The target is an ArsR family transcriptional regulator from Nocardioidaceae, possibly a single domain of it: MAYEALDCIGDPTRREILTLLRGGERSVRELTDELPVSQPAVSQHLKVLRGAGLVSSRTEGTRNLYRVDLDGLAGVRAWVDQFWDDALDSFVRYTEEKS

The starting design is a 90-residue minibinder: MMSFEEILELFENGSMAELMDFFKELVRNGEVGELKERIREAAKSESPEMREKLREMKEGLEAIYFIMKAYPEAARILEELIEEVEKALQ

The site is mostly helical. One side includes target Y3, L6, D7, I9, G10, R15 and L18, and the other includes W79, V80, D81, F83 and the loop residue W84. The binder meets it mainly with helices 2 and 4, the following loop and the start of helix 5. Every structure and outcome here is a computational prediction, not a measurement.

Each candidate carries binder mutations made on the running best, initially the starting design. They are kept only if predicted binding improves.

## Candidate 1

Problem. True or false: E59D, F66M and M68V together weaken predicted binding.

Solution. True, by a wide margin, and no reliable pose emerges. All lie in binder helix 4. Before mutation, E59 grazes target P12 and R15, F66 rests against target I9, R15 and L18, and M68 against target V80, F83 and W84. Losing a ring and shortening a hydrophobic side chain could both loosen the packing, but the effects cannot be separated.

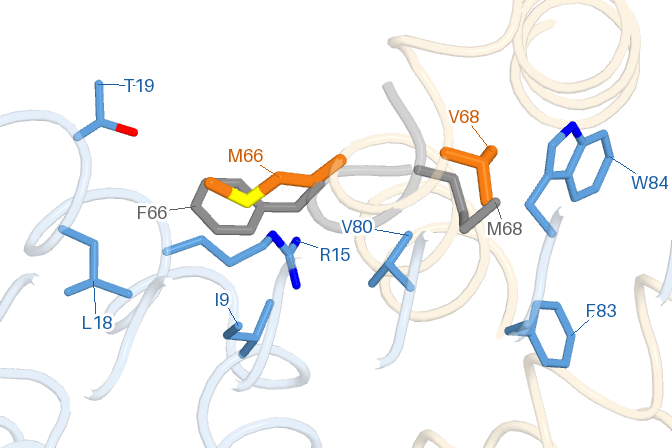
F66M and M68V near target I9, R15, L18, V80, F83 and W84, with old side chains gray, new ones orange and target residues blue. Each close-up shows one of several predicted models, with close polar atoms joined by dashes; the discussion ignores those that don't recur across predictions.

## Candidate 2

Problem. True or false: relative to the running best, P72R would favor predicted binding.

Solution. False; it would strongly disfavor it, leaving the pose uncertain. Binder P72 has no lasting target contact, so contacts do not explain this. Proline restricts the backbone and may set the turn into helix 5.

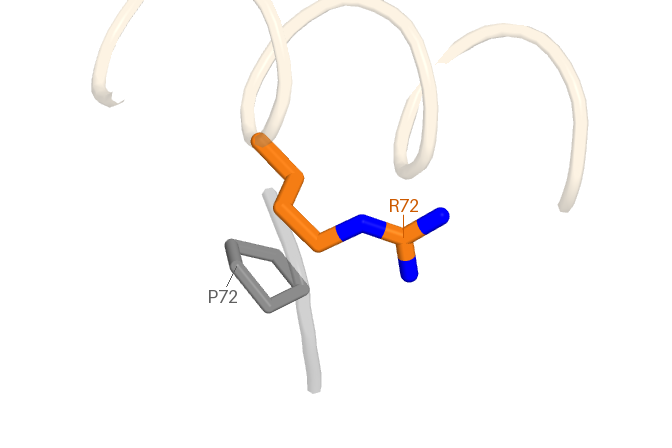
P72R laid onto the earlier pose, with no target residue close enough to draw.

## Candidate 3

Problem. True or false: with M68Y, the binder is no longer predicted to bind as well as the running best.

Solution. True, it is expected to bind far less well, with no dependable pose. Binder M68 fits against target V80, F83 and W84. Flexible methionine can mold itself to these side chains, whereas tyrosine's rigid ring and polar hydroxyl may not fit.

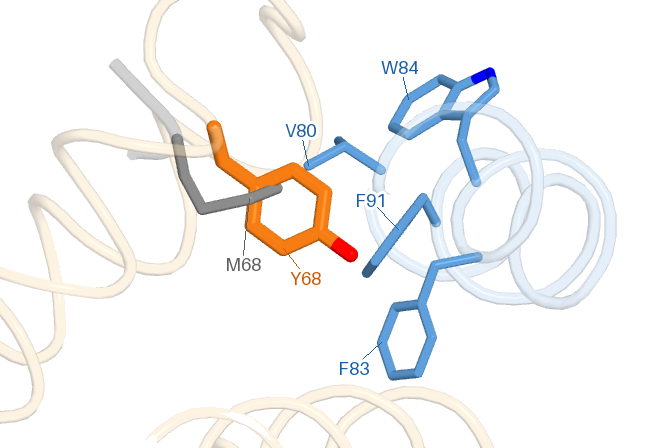
M68Y near target V80, F83, W84 and F91.

## Candidate 4

Problem. True or false: Y71K weakens predicted binding.

Solution. False; it barely shifts. In the binder's loop, Y71 touches target V80, D81 and W84 and hydrogen-bonds to D81, including its backbone. Lysine stays against D81 and W84 and forms a salt bridge with D81. Binder R28 also gains a hydrogen bond to target S90, and binder I67 reaches target L6. Gains and losses seem to balance, and Y71 stays.

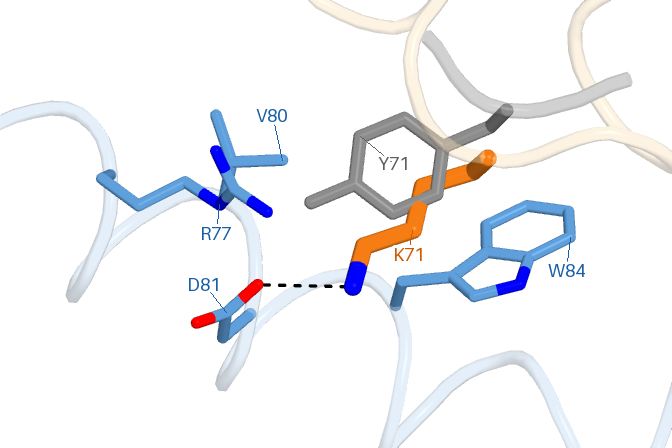
Y71K near target R77, V80, D81 and W84.

## Candidate 5

Problem. True or false: relative to the running best, F66R would favor predicted binding.

Solution. False; it would sharply disfavor it, and the binder cannot be placed reliably. Binder F66 covers target I9, R15 and L18. Arginine probably suits the hydrophobic residues poorly while bringing a like charge toward target R15.

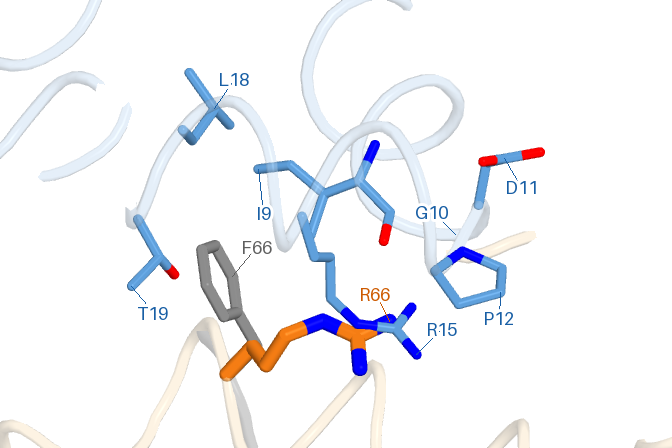
F66R laid onto the earlier pose, near target I9, R15 and L18.

## Candidate 6

Problem. True or false: with S15K, predicted binding falls below that of the running best.

Solution. False; it is about as good. Binder loop residue S15 only brushes target D7. Lysine makes fuller contact but forms no salt bridge, which may explain why the opposite charges bring no benefit. S15 stays.

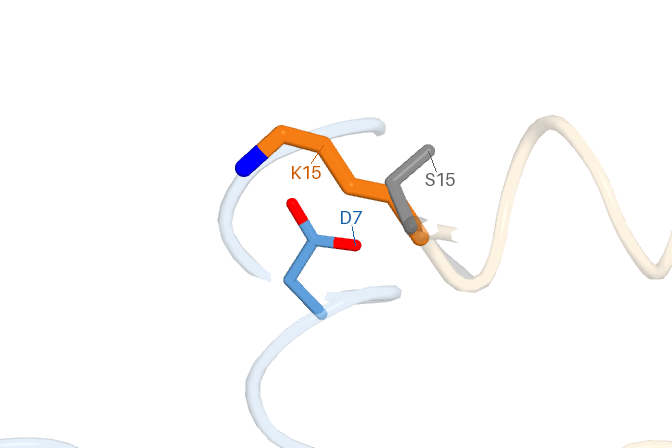
S15K beside target D7.

## Candidate 7

Problem. True or false: A17L, D21H and E73R together weaken predicted binding.

Solution. False, they strengthen it, and this becomes the running best. In binder helix 2, A17 touches target Y3, while L17 also reaches target W79. Binder H21 settles against target F83, which D21 only grazes. In helix 5, R73 trades E73's faint contact with target W84 for faint contacts with target L88 and D89.

Binder K24 gains a hydrogen bond to target F83's backbone and leaves target A87, while binder I67 reaches target L6. Better coverage of the aromatic residues is a plausible cause, though no mutation can be credited alone.

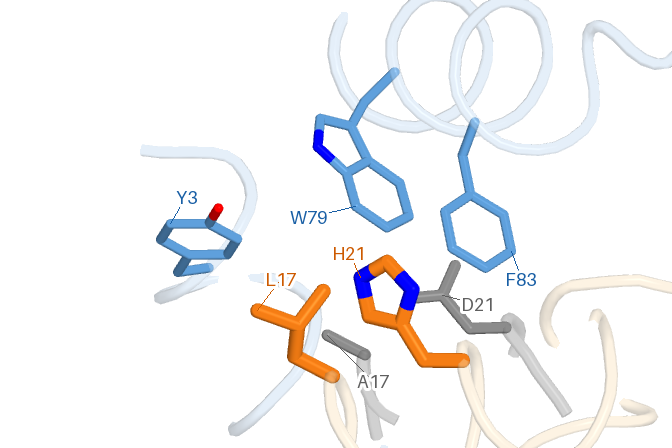
A17L and D21H near target Y3, W79 and F83.

## Candidate 8

Problem. True or false: relative to the running best, F23M would favor predicted binding.

Solution. False; it would disfavor it. F23, in binder helix 2, lies against target W84, and methionine fails to hold that contact. A broad ring probably suits tryptophan better here. A hydrogen bond from binder Y71 to target R77 also disappears.

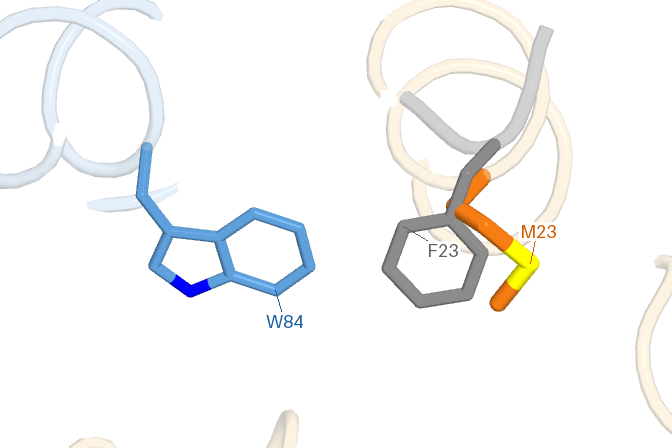
F23M beside target W84.

## Candidate 9

Problem. True or false: with A74V, the binder no longer matches the running best in predicted binding.

Solution. True, it is expected to bind less well. Both side chains touch target W84 from binder helix 5, and binder Y71 again loses its bond to target R77. The contacts explain little, but branched valine may crowd the spot, and it favors helices less than alanine does.

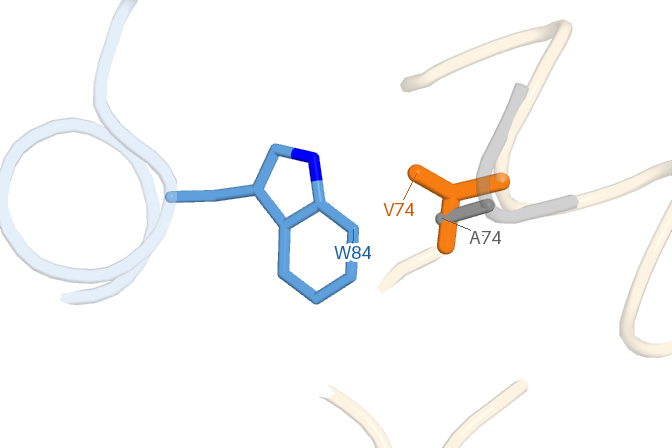
A74V beside target W84, with the old binder laid onto the new pose.

## Candidate 10

Problem. True or false: F66R, Y71N and R76E together weaken predicted binding.

Solution. True, greatly, and no trustworthy pose remains. F66R is already very damaging alone and could account for this. Asparagine may be too short to keep binder Y71's contacts with target R77, V80, D81, W84 and R93, while binder R76, in helix 5, has no regular partner on the target. Neither mutation can be judged separately.

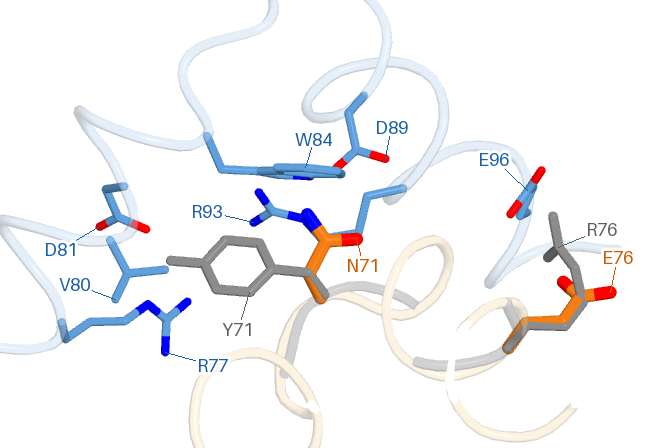
Y71N and R76E laid onto the earlier pose, near target R77, V80, D81, W84 and R93.

## Candidate 11

Problem. True or false: relative to the running best, H21F, A63E and I67V would favor predicted binding.

Solution. False; they would heavily disfavor it, and the pose becomes unreliable. Binder H21 lies against target F83. In helix 4, A63 skims target I9, G10 and R15, and I67 nestles among target L6, I9 and V80. Glutamate may add bulk and charge where there is little room, and valine may leave a gap, but the blame cannot be assigned.

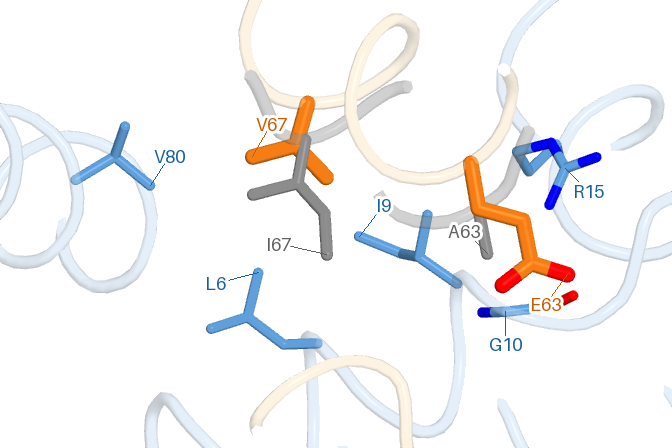
I67V and A63E near target L6, I9, G10, R15 and V80.

## Candidate 12

Problem. True or false: with A63V, predicted binding falls below that of the running best.

Solution. True, far below, with no convincing pose. Binder A63 makes only light contact with target I9, G10 and R15, yet both larger replacements appear in poor candidates. Its small size probably lets helix 4 sit close to the target.

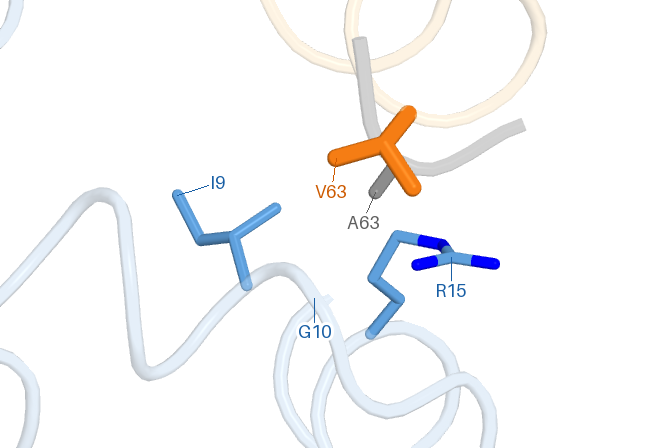
A63V near target I9, G10 and R15.

## Candidate 13

Problem. True or false: I67K weakens predicted binding.

Solution. True, severely, and the binder finds no dependable placement. Binder I67 sits among the hydrophobic target residues L6, I9 and V80. Lysine would likely bury a charge there without a partner.

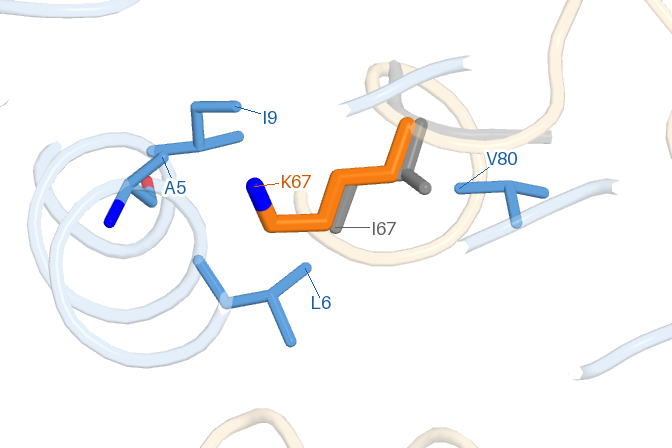
I67K laid onto the earlier pose, near target A5, L6, I9 and V80.

## Candidate 14

Problem. True or false: relative to the running best, E62D would favor predicted binding.

Solution. True, and it becomes the running best. Both acids only graze target R15 from binder helix 4. However, binder E59 now forms a salt bridge with target R15, and binder M20 reaches target L6. The shorter side chain may let E59 pair with the arginine. Binder Y71 loses its bond to target R77 here too, so that loss alone is unlikely to explain the setbacks with F23M and A74V.

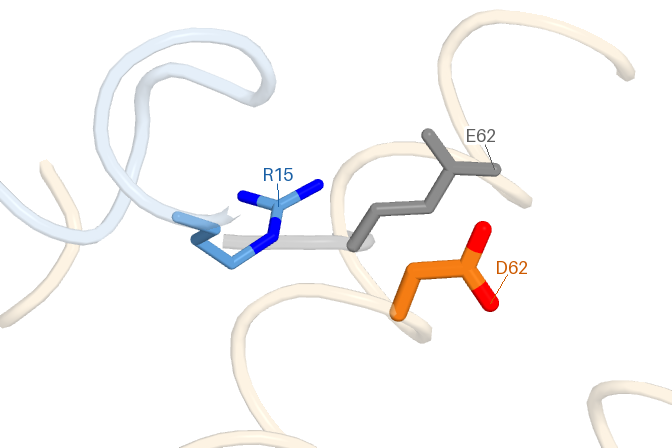
E62D beside target R15.

## Candidate 15

Problem. True or false: with P72R on this newer background, the binder falls short of the running best in predicted binding.

Solution. True, far short. Neither residue contacts the target consistently, but the pose shifts and binder M20 leaves target L6. The repeated result supports a role for proline in shaping the binder.

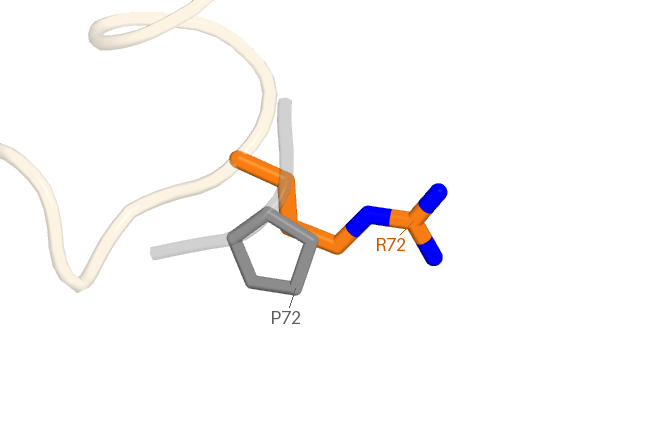
P72R, with no target residue near enough to draw.

## Candidate 16

Problem. True or false: L17I, M20F and A74Y together weaken predicted binding.

Solution. True, by a large margin. Binder I17 keeps target Y3 and W79 and adds L6. Binder F20 keeps target L6 and W79 but loses F83. Binder Y74 still touches target W84 and adds a hydrogen bond to D89.

Elsewhere, binder V27 leaves target W84, binder I67 leaves target L6, and binder Y71 loses its bond to target D81's backbone. The new rings may push the surfaces apart, though no mutation is isolated.

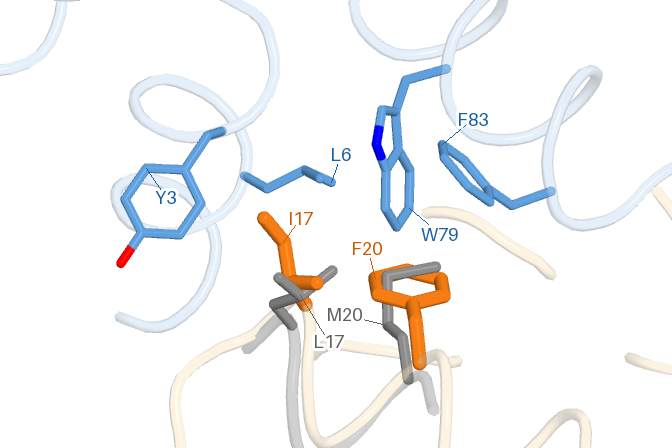
M20F and L17I near target Y3, L6, W79 and F83.

## Candidate 17

Problem. True or false: relative to the running best, S15Y, V27M and K69R would favor predicted binding.

Solution. False; they would disfavor it. Binder Y15 meets target D7 more fully than serine does. M27, in binder helix 2, keeps valine's contact with target W84, and R69, in helix 4, still places a positive charge near target R22. Binder M20 loses target L6 and W79, suggesting that helix 2 sits less snugly, but the responsible mutation is unclear.

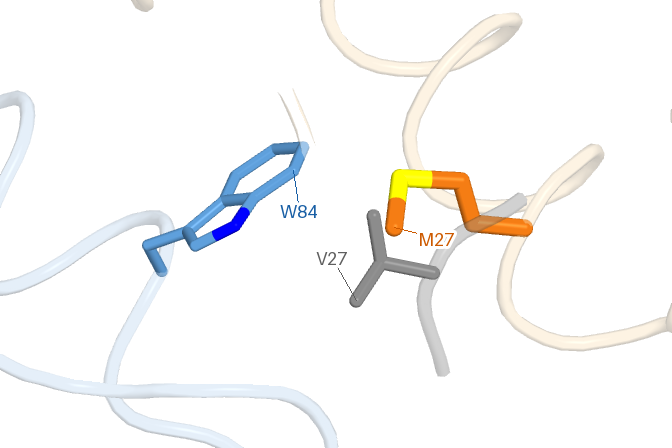
V27M beside target W84.

## Candidate 18

Problem. True or false: with Y71K on the present background, predicted binding falls below that of the running best.

Solution. False; it is expected to bind better, and this becomes the running best. Binder K71 replaces tyrosine's hydrogen bonds to target D81 with a salt bridge and keeps contact with target V80, D81 and W84, although binder M20 leaves target L6. In candidate 4, the same mutation loses V80 and is neutral. Keeping the hydrophobic contact alongside the charge pair may make the difference.

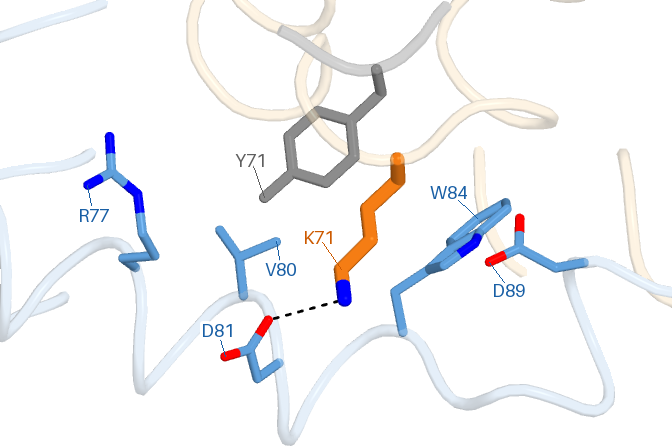
Y71K near target R77, V80, D81, W84 and D89.

## Candidate 19

Problem. True or false: R28L weakens predicted binding.

Solution. False; it hardly changes. In binder helix 2, R28 brushes target R93, whereas leucine rests against target L88. Binder K24 gains target W84, binder V27 gains target V92, and binder M68 trades target V80 for F83. The added contacts bring no clear benefit, and R28 stays.

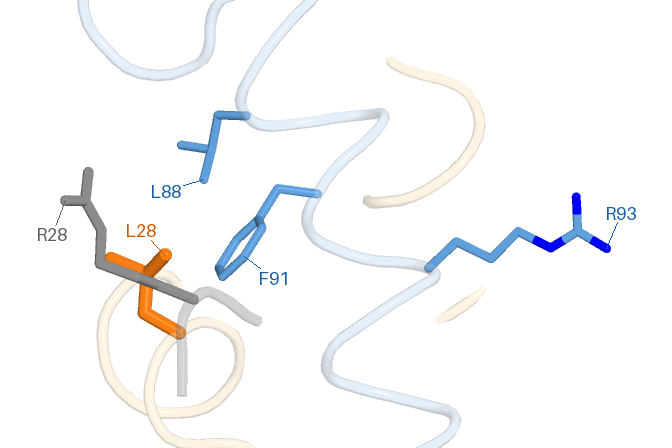
R28L near target L88, F91 and R93.

## The final design

The overall best is candidate 18, carrying A17L, D21H, E62D, Y71K and E73R: MMSFEEILELFENGSMLELMHFFKELVRNGEVGELKERIREAAKSESPEMREKLREMKEGLDAIYFIMKAKPRAARILEELIEEVEKALQ

It is predicted to bind far better than the starting design, and its interface is modelled with confidence.

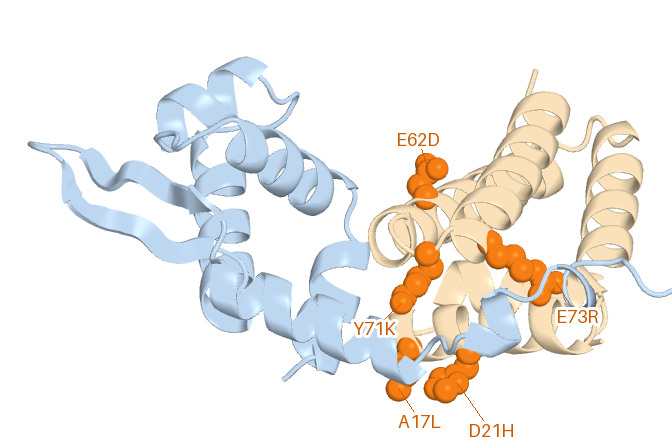
The final complex, with the target pale blue, the binder pale orange and side chains that differ from the start as orange spheres.

## What this target wants

The predictions favor a close-fitting hydrophobic center. Binder F66 supplies a ring against target I9, R15 and L18, binder I67 a branched side chain against target L6 and I9, and binder M68 a flexible one against target V80 and W84. Target W84 is best served by the binder's aromatic F23 and small A74, with V27 alongside.

Along binder helix 2, M16, L17, M20, H21 and K24 cover target Y3, L6, D7, G10, W79 and F83. L17 and H21 are favored as a set with R73, which ends up against target Y94. Charge appears useful where it has a partner: binder K71 with target D81, depending on the background, and binder E59 with target R15 when E62D is introduced.

The predictions disfavor positive charge at binder positions 66 and 67, tyrosine at 68, methionine at 23, and larger side chains at 63 and 74. They also favor keeping binder P72, even though it has no lasting contact with the target.